Substitutions in a minibinder against a Celeribacter DUF6455 protein

The surface this binder covers on the DUF6455 domain-containing protein from Celeribacter is a helical stretch and the loops on either side of it, where hydrophobic side chains lie among charged and polar ones. The 92-residue minibinder lays its first two helices across this patch. All the structures and outcomes here are model predictions, untested at the bench.

Target sequence: MTKFGTFDTHAGLVERMASALGADLEEARQRGDGPTEEEARARVYRCISCTEPELCVKFLDAMRETGVPARAAPPYCRNKTDLERLASG

Starting binder sequence: QTPEEEELMIKNLALSYDIFLIPVKKTKRLLKKAEKEGNIKLYKRIKKVLTEMTYLFQDFQAAEEVDKSDFKEFLRKLDKLFSKILKIAASN

Predicted structure:
């Protein structure tokens, strides 16, 4: 019983997860490393398919409270490999 | 793993978040006090241990399987790190 499920909500979660990993999606875009519109949309749809949005929000809130970058995305994150690669790039 | 085992794991991950945030919020108050007093050495020492506490939490959240002993070990290590922060703050 969550209020998750809108495209905009999950676009926000994708950006929050990228930021928690130390990736700056806007900076990557400005350098020409940003996603195409198709890639950005695919990230959002993968996030919408996630079964654990409440755990995701808790993780993101905890990382925000500590101010410490996450070394990895949680195992349930459907964008884990993609965002971790971006953050290390 | 059965659906019931997965639900228990998810509940334990959520519980670990709630437990983790208690010492984090207390540590943030200590960091804020150190910053306000201009005590940069104290601030850096406390922040270093907060980073260690956060890595402990991240490693626990990344675990594929978590049993009672794993959860108890997480709690014990968390308590040790938070106790270290309190000792550092008390010796300023």
């Amino acid at each position: 019983m969550t209020k998750f499920g809108t495209f905009d909500t999950h676009a926000g979660l994708v950006e929050r997860m990228a930021s928690a990993l130390g990736a700056d999606l806007e900076e990557a875009r400005q350098r020409g490393d940003g996603p195409t519109e198709e890639e950005a949309r695919a990230r959002v749809y993968r996030c919408i398919s996630c079964t654990e949005p409440e755990l995701c929000v808790k993780f993101l809130d905890a990382m925000r409270e500590t101010g410490v970058p996450a070394r990895a995305a949680p195992p349930y994150c459907r964008n884990k490999t993609d965002l971790e690669r971006l953050a290390s790039g | 793993q059965t659906p019931e085992e997965e639900e228990l794991m998810i509940k334990n991950l959520a519980l670990s978040y709630d437990i983790f945030l208690i010492p984090v919020k207390k540590t943030k108050r200590l960091l804020k006090k150190a910053e306000k007093e201009g005590n940069i050495k104290l601030y850096k020492r406390i922040k270093k241990v907060l980073t260690e506490m956060t890595y402990l939490f991240q490693d626990f959240q990344a675990a594929e399987e978590v049993d009672k002993s794993d959860f108890k070990e997480f709690l014990r290590k968390l308590d040790k790190l938070f106790s270290k922060i309190l000792k550092i703050a008390a010796s300023n």

Each mutant is made from the best design so far and compared with it, and a substitution is carried forward only if it improves the prediction.

T54M changes a threonine on binder helix 2 that rests against target Met63, Thr66 and Val68. Under T54M, the predicted affinity drops sharply. The mutant cannot be placed on the target with any confidence, so there are no new contacts to read. I suspect the site is too snug for a long side chain.

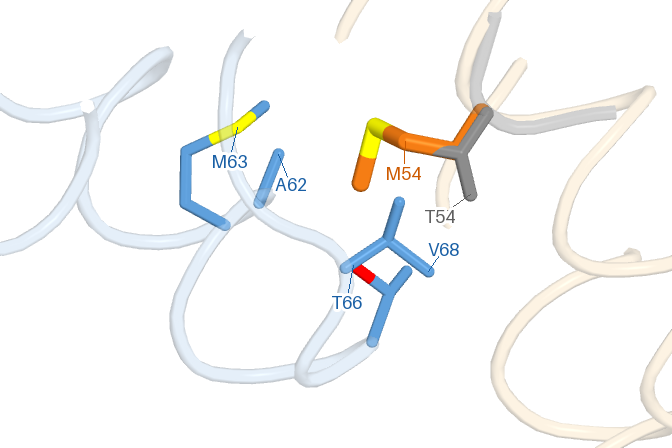
T54M beside target Ala62, Met63, Thr66 and Val68, with the old side chain in gray, the new one in orange and the target residues in blue. Throughout, dashed lines are the polar contacts of just the one model drawn; only those that persist from model to model count as bonds in the text.

A14E puts an acid on binder helix 1, where the alanine only grazes target Leu55 and Lys58. In the A14E mutant, predicted recognition of the target is about equal to that of the best design so far. The glutamate lies against Leu55 and forms a salt bridge with Lys58, but ion pairs near solvent often gain little over the water they displace.

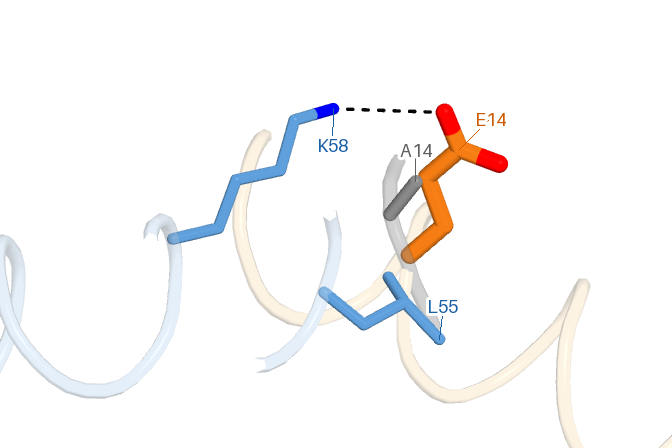
A14E with target Leu55 and Lys58.

F57I replaces a phenylalanine on binder helix 2 that contacts target Ala62 and Met63. My read on F57I, going by the model, is a large loss in affinity. Isoleucine keeps no stable hold on the target. Binder Tyr17 also loses target Lys58, binder Leu21 loses target Ala62, and binder Lys47 loses its hydrogen bond to the backbone of target Thr66. The ring probably helps seat both helices.

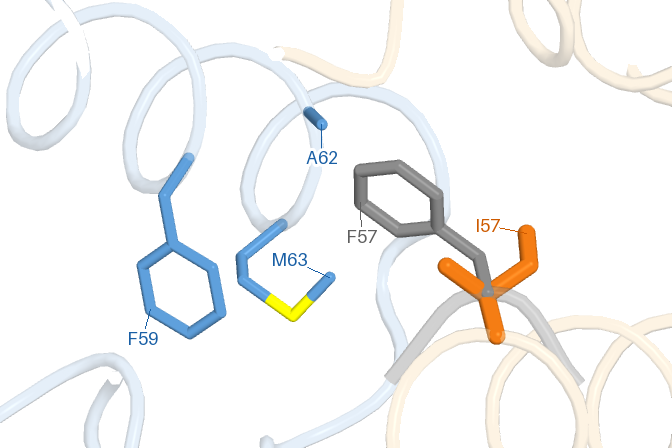
F57I with target Phe59, Ala62 and Met63.

I10L moves the branch point of a side chain on binder helix 1 that touches target Glu52 and Leu55. With I10L, predicted binding holds steady. Leucine meets the same residues, which suggests that the exact shape matters little here.

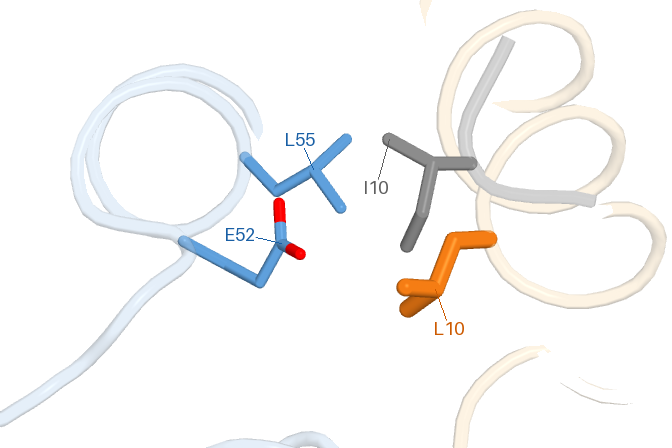
I10L with target Glu52 and Leu55.

M9Q alters a methionine on binder helix 1 that has no lasting contact with the target. If M9Q is built in, the target is expected to find the binder an essentially unchanged partner. The glutamine just brushes target Pro75, apparently too lightly to matter.

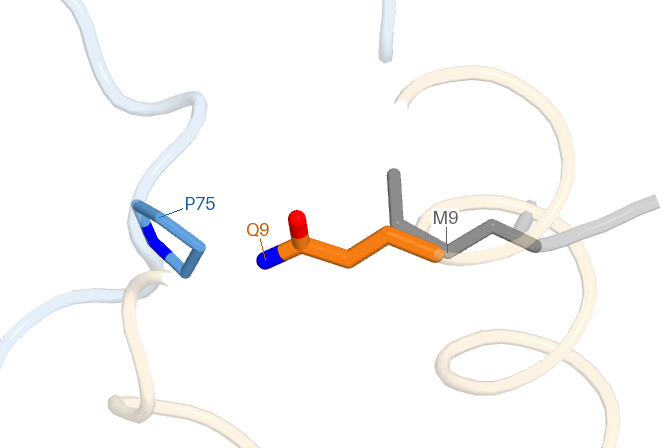
M9Q with target Pro75.

K28I removes a lysine on binder helix 1 that lies against target Glu65, forms a salt bridge with it and hydrogen-bonds to its backbone. K28I is predicted to be roughly neutral for binding. Isoleucine hardly reaches Glu65, and binder Val24 loses its contact with that residue too. The lysine's polar bonds seem to contribute less than their appearance suggests.

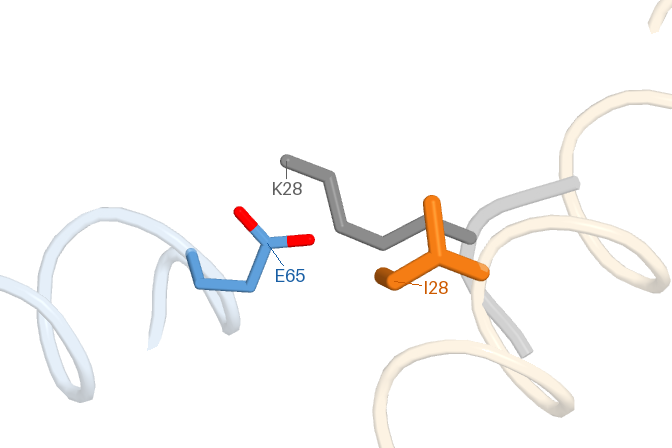
K28I with target Glu65.

K28R exchanges the same lysine, paired with target Glu65, for another basic residue. Under K28R, the computed affinity scarcely moves. Arginine reproduces the packing, salt bridge and backbone hydrogen bond, so it appears to offer nothing new.

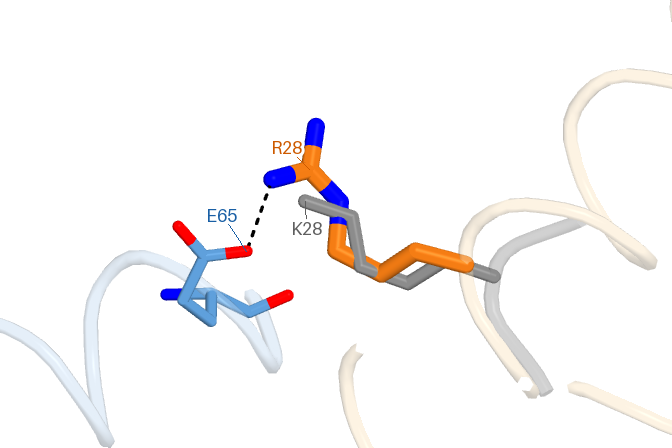
K28R with target Glu65.

A63M lengthens an alanine in a binder loop that makes no consistent target contact. In the A63M mutant, predicted recognition improves over the best design so far, and the substitution is carried forward. The methionine makes only glancing contact with target Pro75, which does not really explain the gain.

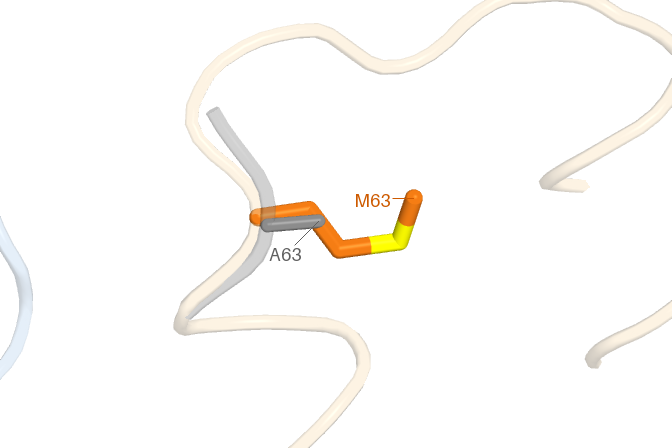
A63M in the binder loop, with no target residue close enough to be drawn.

I10V shortens the binder isoleucine that sits against target Glu52 and Leu55. I read the prediction for I10V as no real difference. Valine only skims both residues, so close packing at this position is probably dispensable.

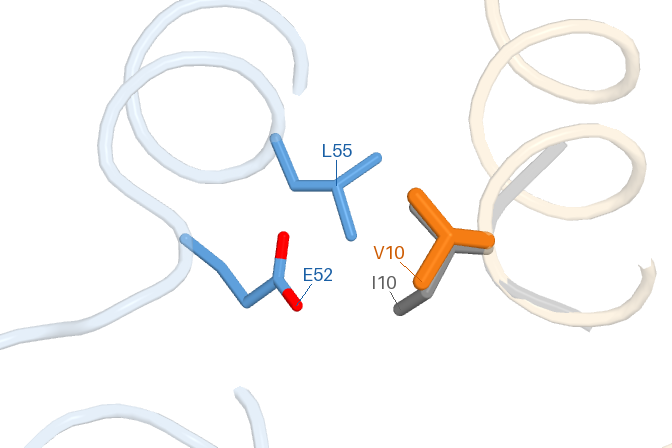
I10V with target Glu52 and Leu55.

L21M changes a leucine on binder helix 1 that contacts target Ala62 and Glu65. With L21M, modelled binding improves, and it joins A63M in the best design so far. Methionine has the same partners, so the contacts alone do not explain this. Perhaps it fits along the target helix more easily than leucine's forked aliphatic tip.

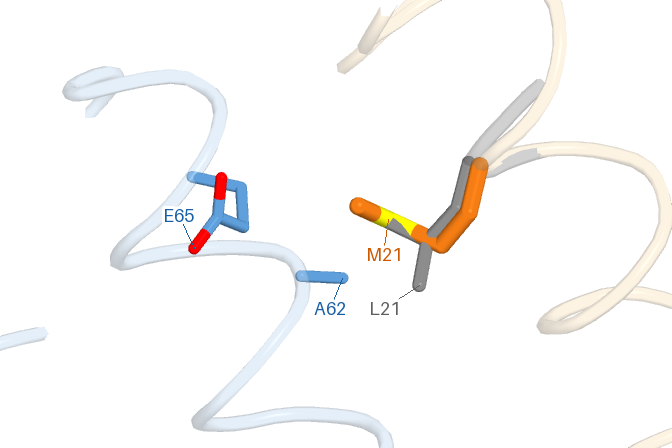
L21M with target Ala62 and Glu65.

A14K puts a positive charge at binder Ala14, which now rests against target Lys58. With A14K engineered in, the binder is predicted to be neither a tighter nor a looser partner. The lysine reaches target Glu54, Leu55 and Lys58 and forms a salt bridge with Glu54. Either charge can find a partner from this position, but the cost of ordering and desolvating a long side chain may cancel the benefit.

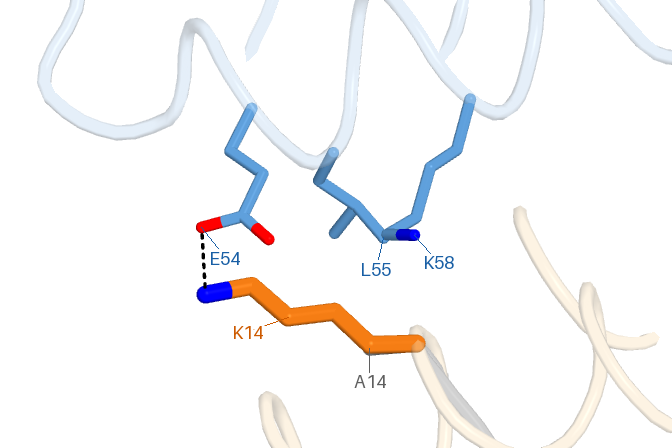
A14K with target Glu54, Leu55 and Lys58.

M21H replaces the binder methionine lying against target Ala62 and Glu65. Relative to the best design so far, M21H is expected to be about neutral for binding. Histidine trades that packing for a hydrogen bond to Glu65. Binder Tyr17 also gains a hydrogen bond to this glutamate, while binder Lys28 loses its salt bridge to it. The gains and losses plausibly balance, and methionine stays.

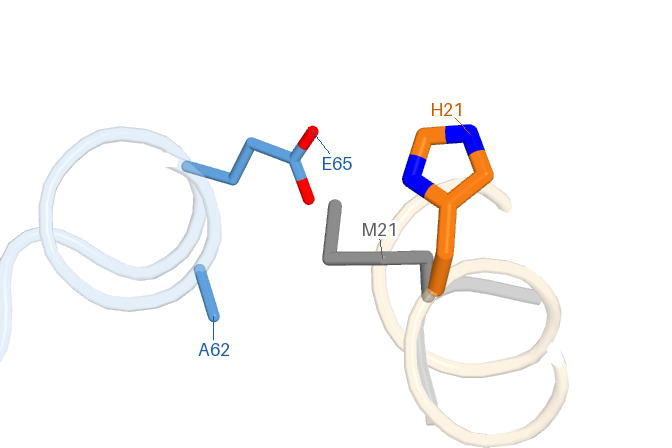
M21H with target Ala62 and Glu65.

L13F enlarges a leucine on binder helix 1 that touches target Leu55. Under L13F, the predicted affinity falls. Phenylalanine still contacts Leu55, so no missing partner accounts for the loss. The rigid ring may simply fit less well than an aliphatic side chain.

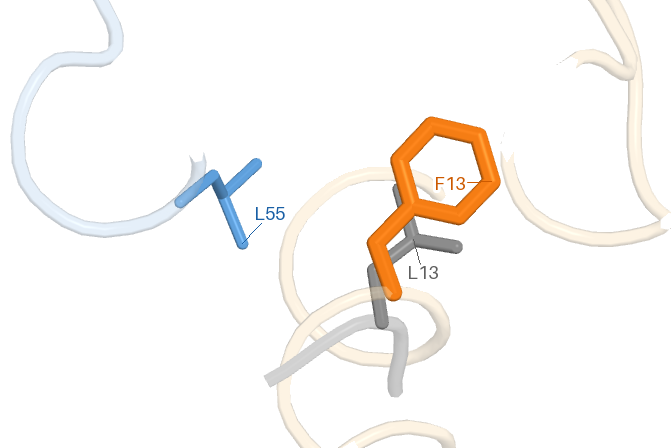
L13F with target Leu55.

A14S adds a hydroxyl to the binder alanine next to target Lys58. In the A14S mutant, computed recognition is on a par with the best design so far. Serine hydrogen-bonds to Lys58 in place of the nonpolar contact, apparently an even exchange.

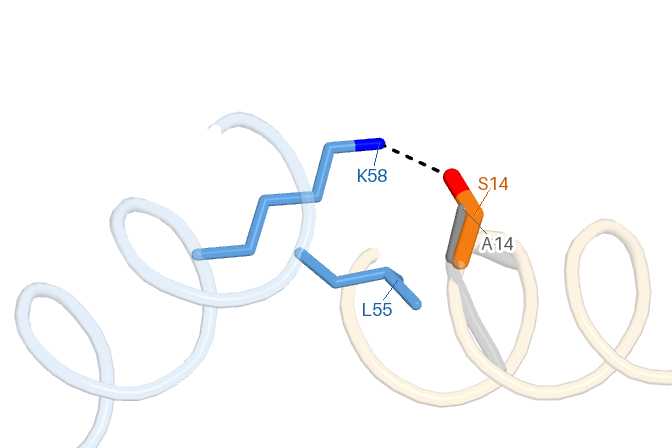
A14S with target Leu55 and Lys58.

L15K places a charge on binder helix 1, at a leucine that does not reliably touch the target. My read of the model for L15K is probably no change in affinity. Lysine does not engage the target either, as one would expect for a position outside the interface.

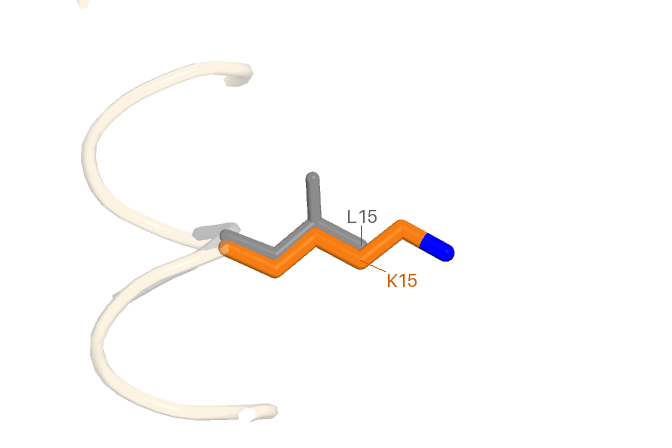
L15K on binder helix 1, with no target residue close enough to be drawn.

F57Y adds a hydroxyl to the binder ring that lies on target Ala62 and Met63. With F57Y, predicted binding strengthens, and it is kept alongside A63M and L21M. Tyrosine preserves both contacts, supporting the idea that this site suits an aromatic ring. No hydrogen bond from the hydroxyl to the target appears, so its advantage over phenylalanine is unexplained.

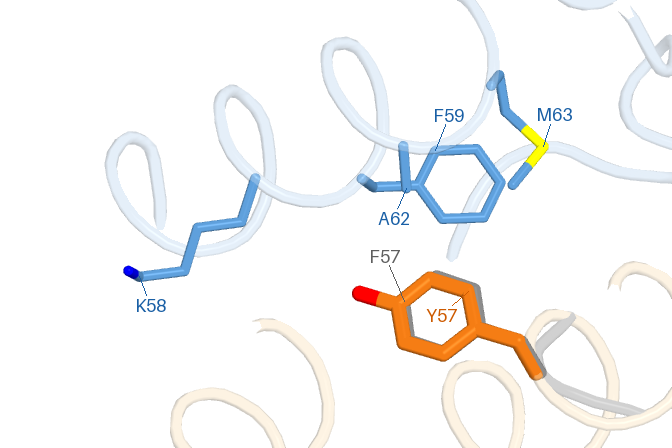
F57Y with target Lys58, Phe59, Ala62 and Met63.

A14S is now made in the binder carrying Tyr57, where its Ala14 still contacts target Lys58. If A14S goes into this design, the target is expected to find it much the same partner. Serine again hydrogen-bonds to Lys58, a bond that water could probably supply just as well.

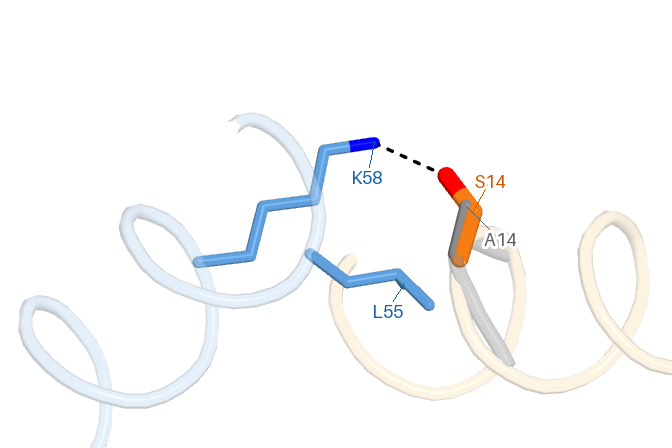
A14S in the Tyr57 binder, with target Leu55 and Lys58.

T54F puts a ring in place of the binder threonine that meets target Met63, Thr66 and Val68. T54F is predicted to be strongly detrimental to binding. Phenylalanine keeps those partners and adds target Ala62, but its neighbors are disturbed. Binder Tyr57 exchanges target Met63 for Phe59, binder Gln58 also loses target Met63, and binder Tyr55 loses its backbone hydrogen bond to target Arg71. Together with T54M, this suggests that bulk here pushes helix 2 out of its seat.

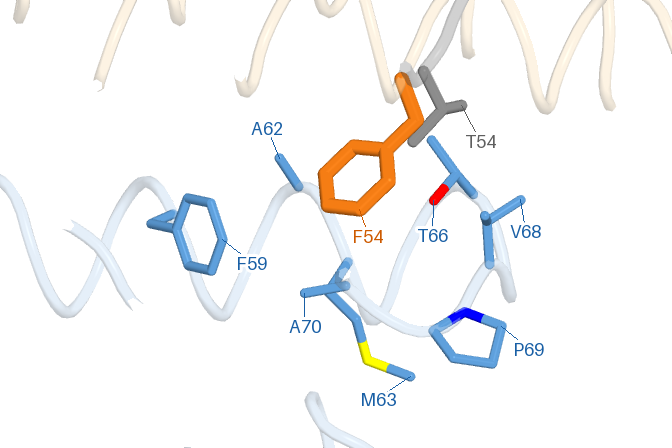
T54F with target Phe59, Ala62, Met63, Thr66, Val68, Pro69 and Ala70.

The best design overall is L21M/F57Y/A63M. It is predicted to bind far better than the start, and its interface is modelled with confidence.

Final binder sequence: QTPEEEELMIKNLALSYDIFMIPVKKTKRLLKKAEKEGNIKLYKRIKKVLTEMTYLYQDFQAMEEVDKSDFKEFLRKLDKLFSKILKIAASN

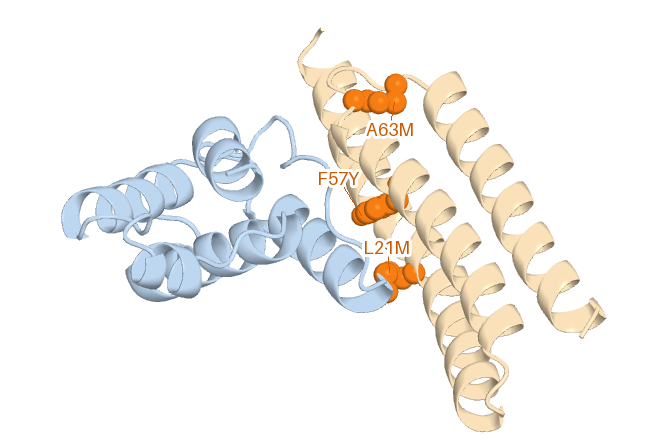
The final complex, with the target in pale blue, the binder in pale orange and the L21M/F57Y/A63M side chains as orange spheres.

The predictions favor a binder that fits closely around target Ala62, Met63, Thr66 and Val68. That means a compact residue at binder position 54, where threonine does far better than methionine or phenylalanine, and an aromatic ring at binder position 57, preferably tyrosine. On binder helix 1, they favor leucine over phenylalanine at 13, facing target Leu55, and methionine at 21, with histidine about as good. Methionine is also favored at binder position 63, for reasons the contacts leave open. In the model, binder Tyr55, Gln58 and Asp59 hold the target loop from Val68 to Arg71 through packing, hydrogen bonds and a salt bridge, though no mutant tests them directly.

Binder positions 9, 10, 14, 15 and 28 tolerate the substitutions tried, and added polar bonds to target Glu54 or Lys58 bring no predicted gain. What the predictions warn against is bulk at binder position 54, loss of the ring at 57 and, less severely, a ring at 13.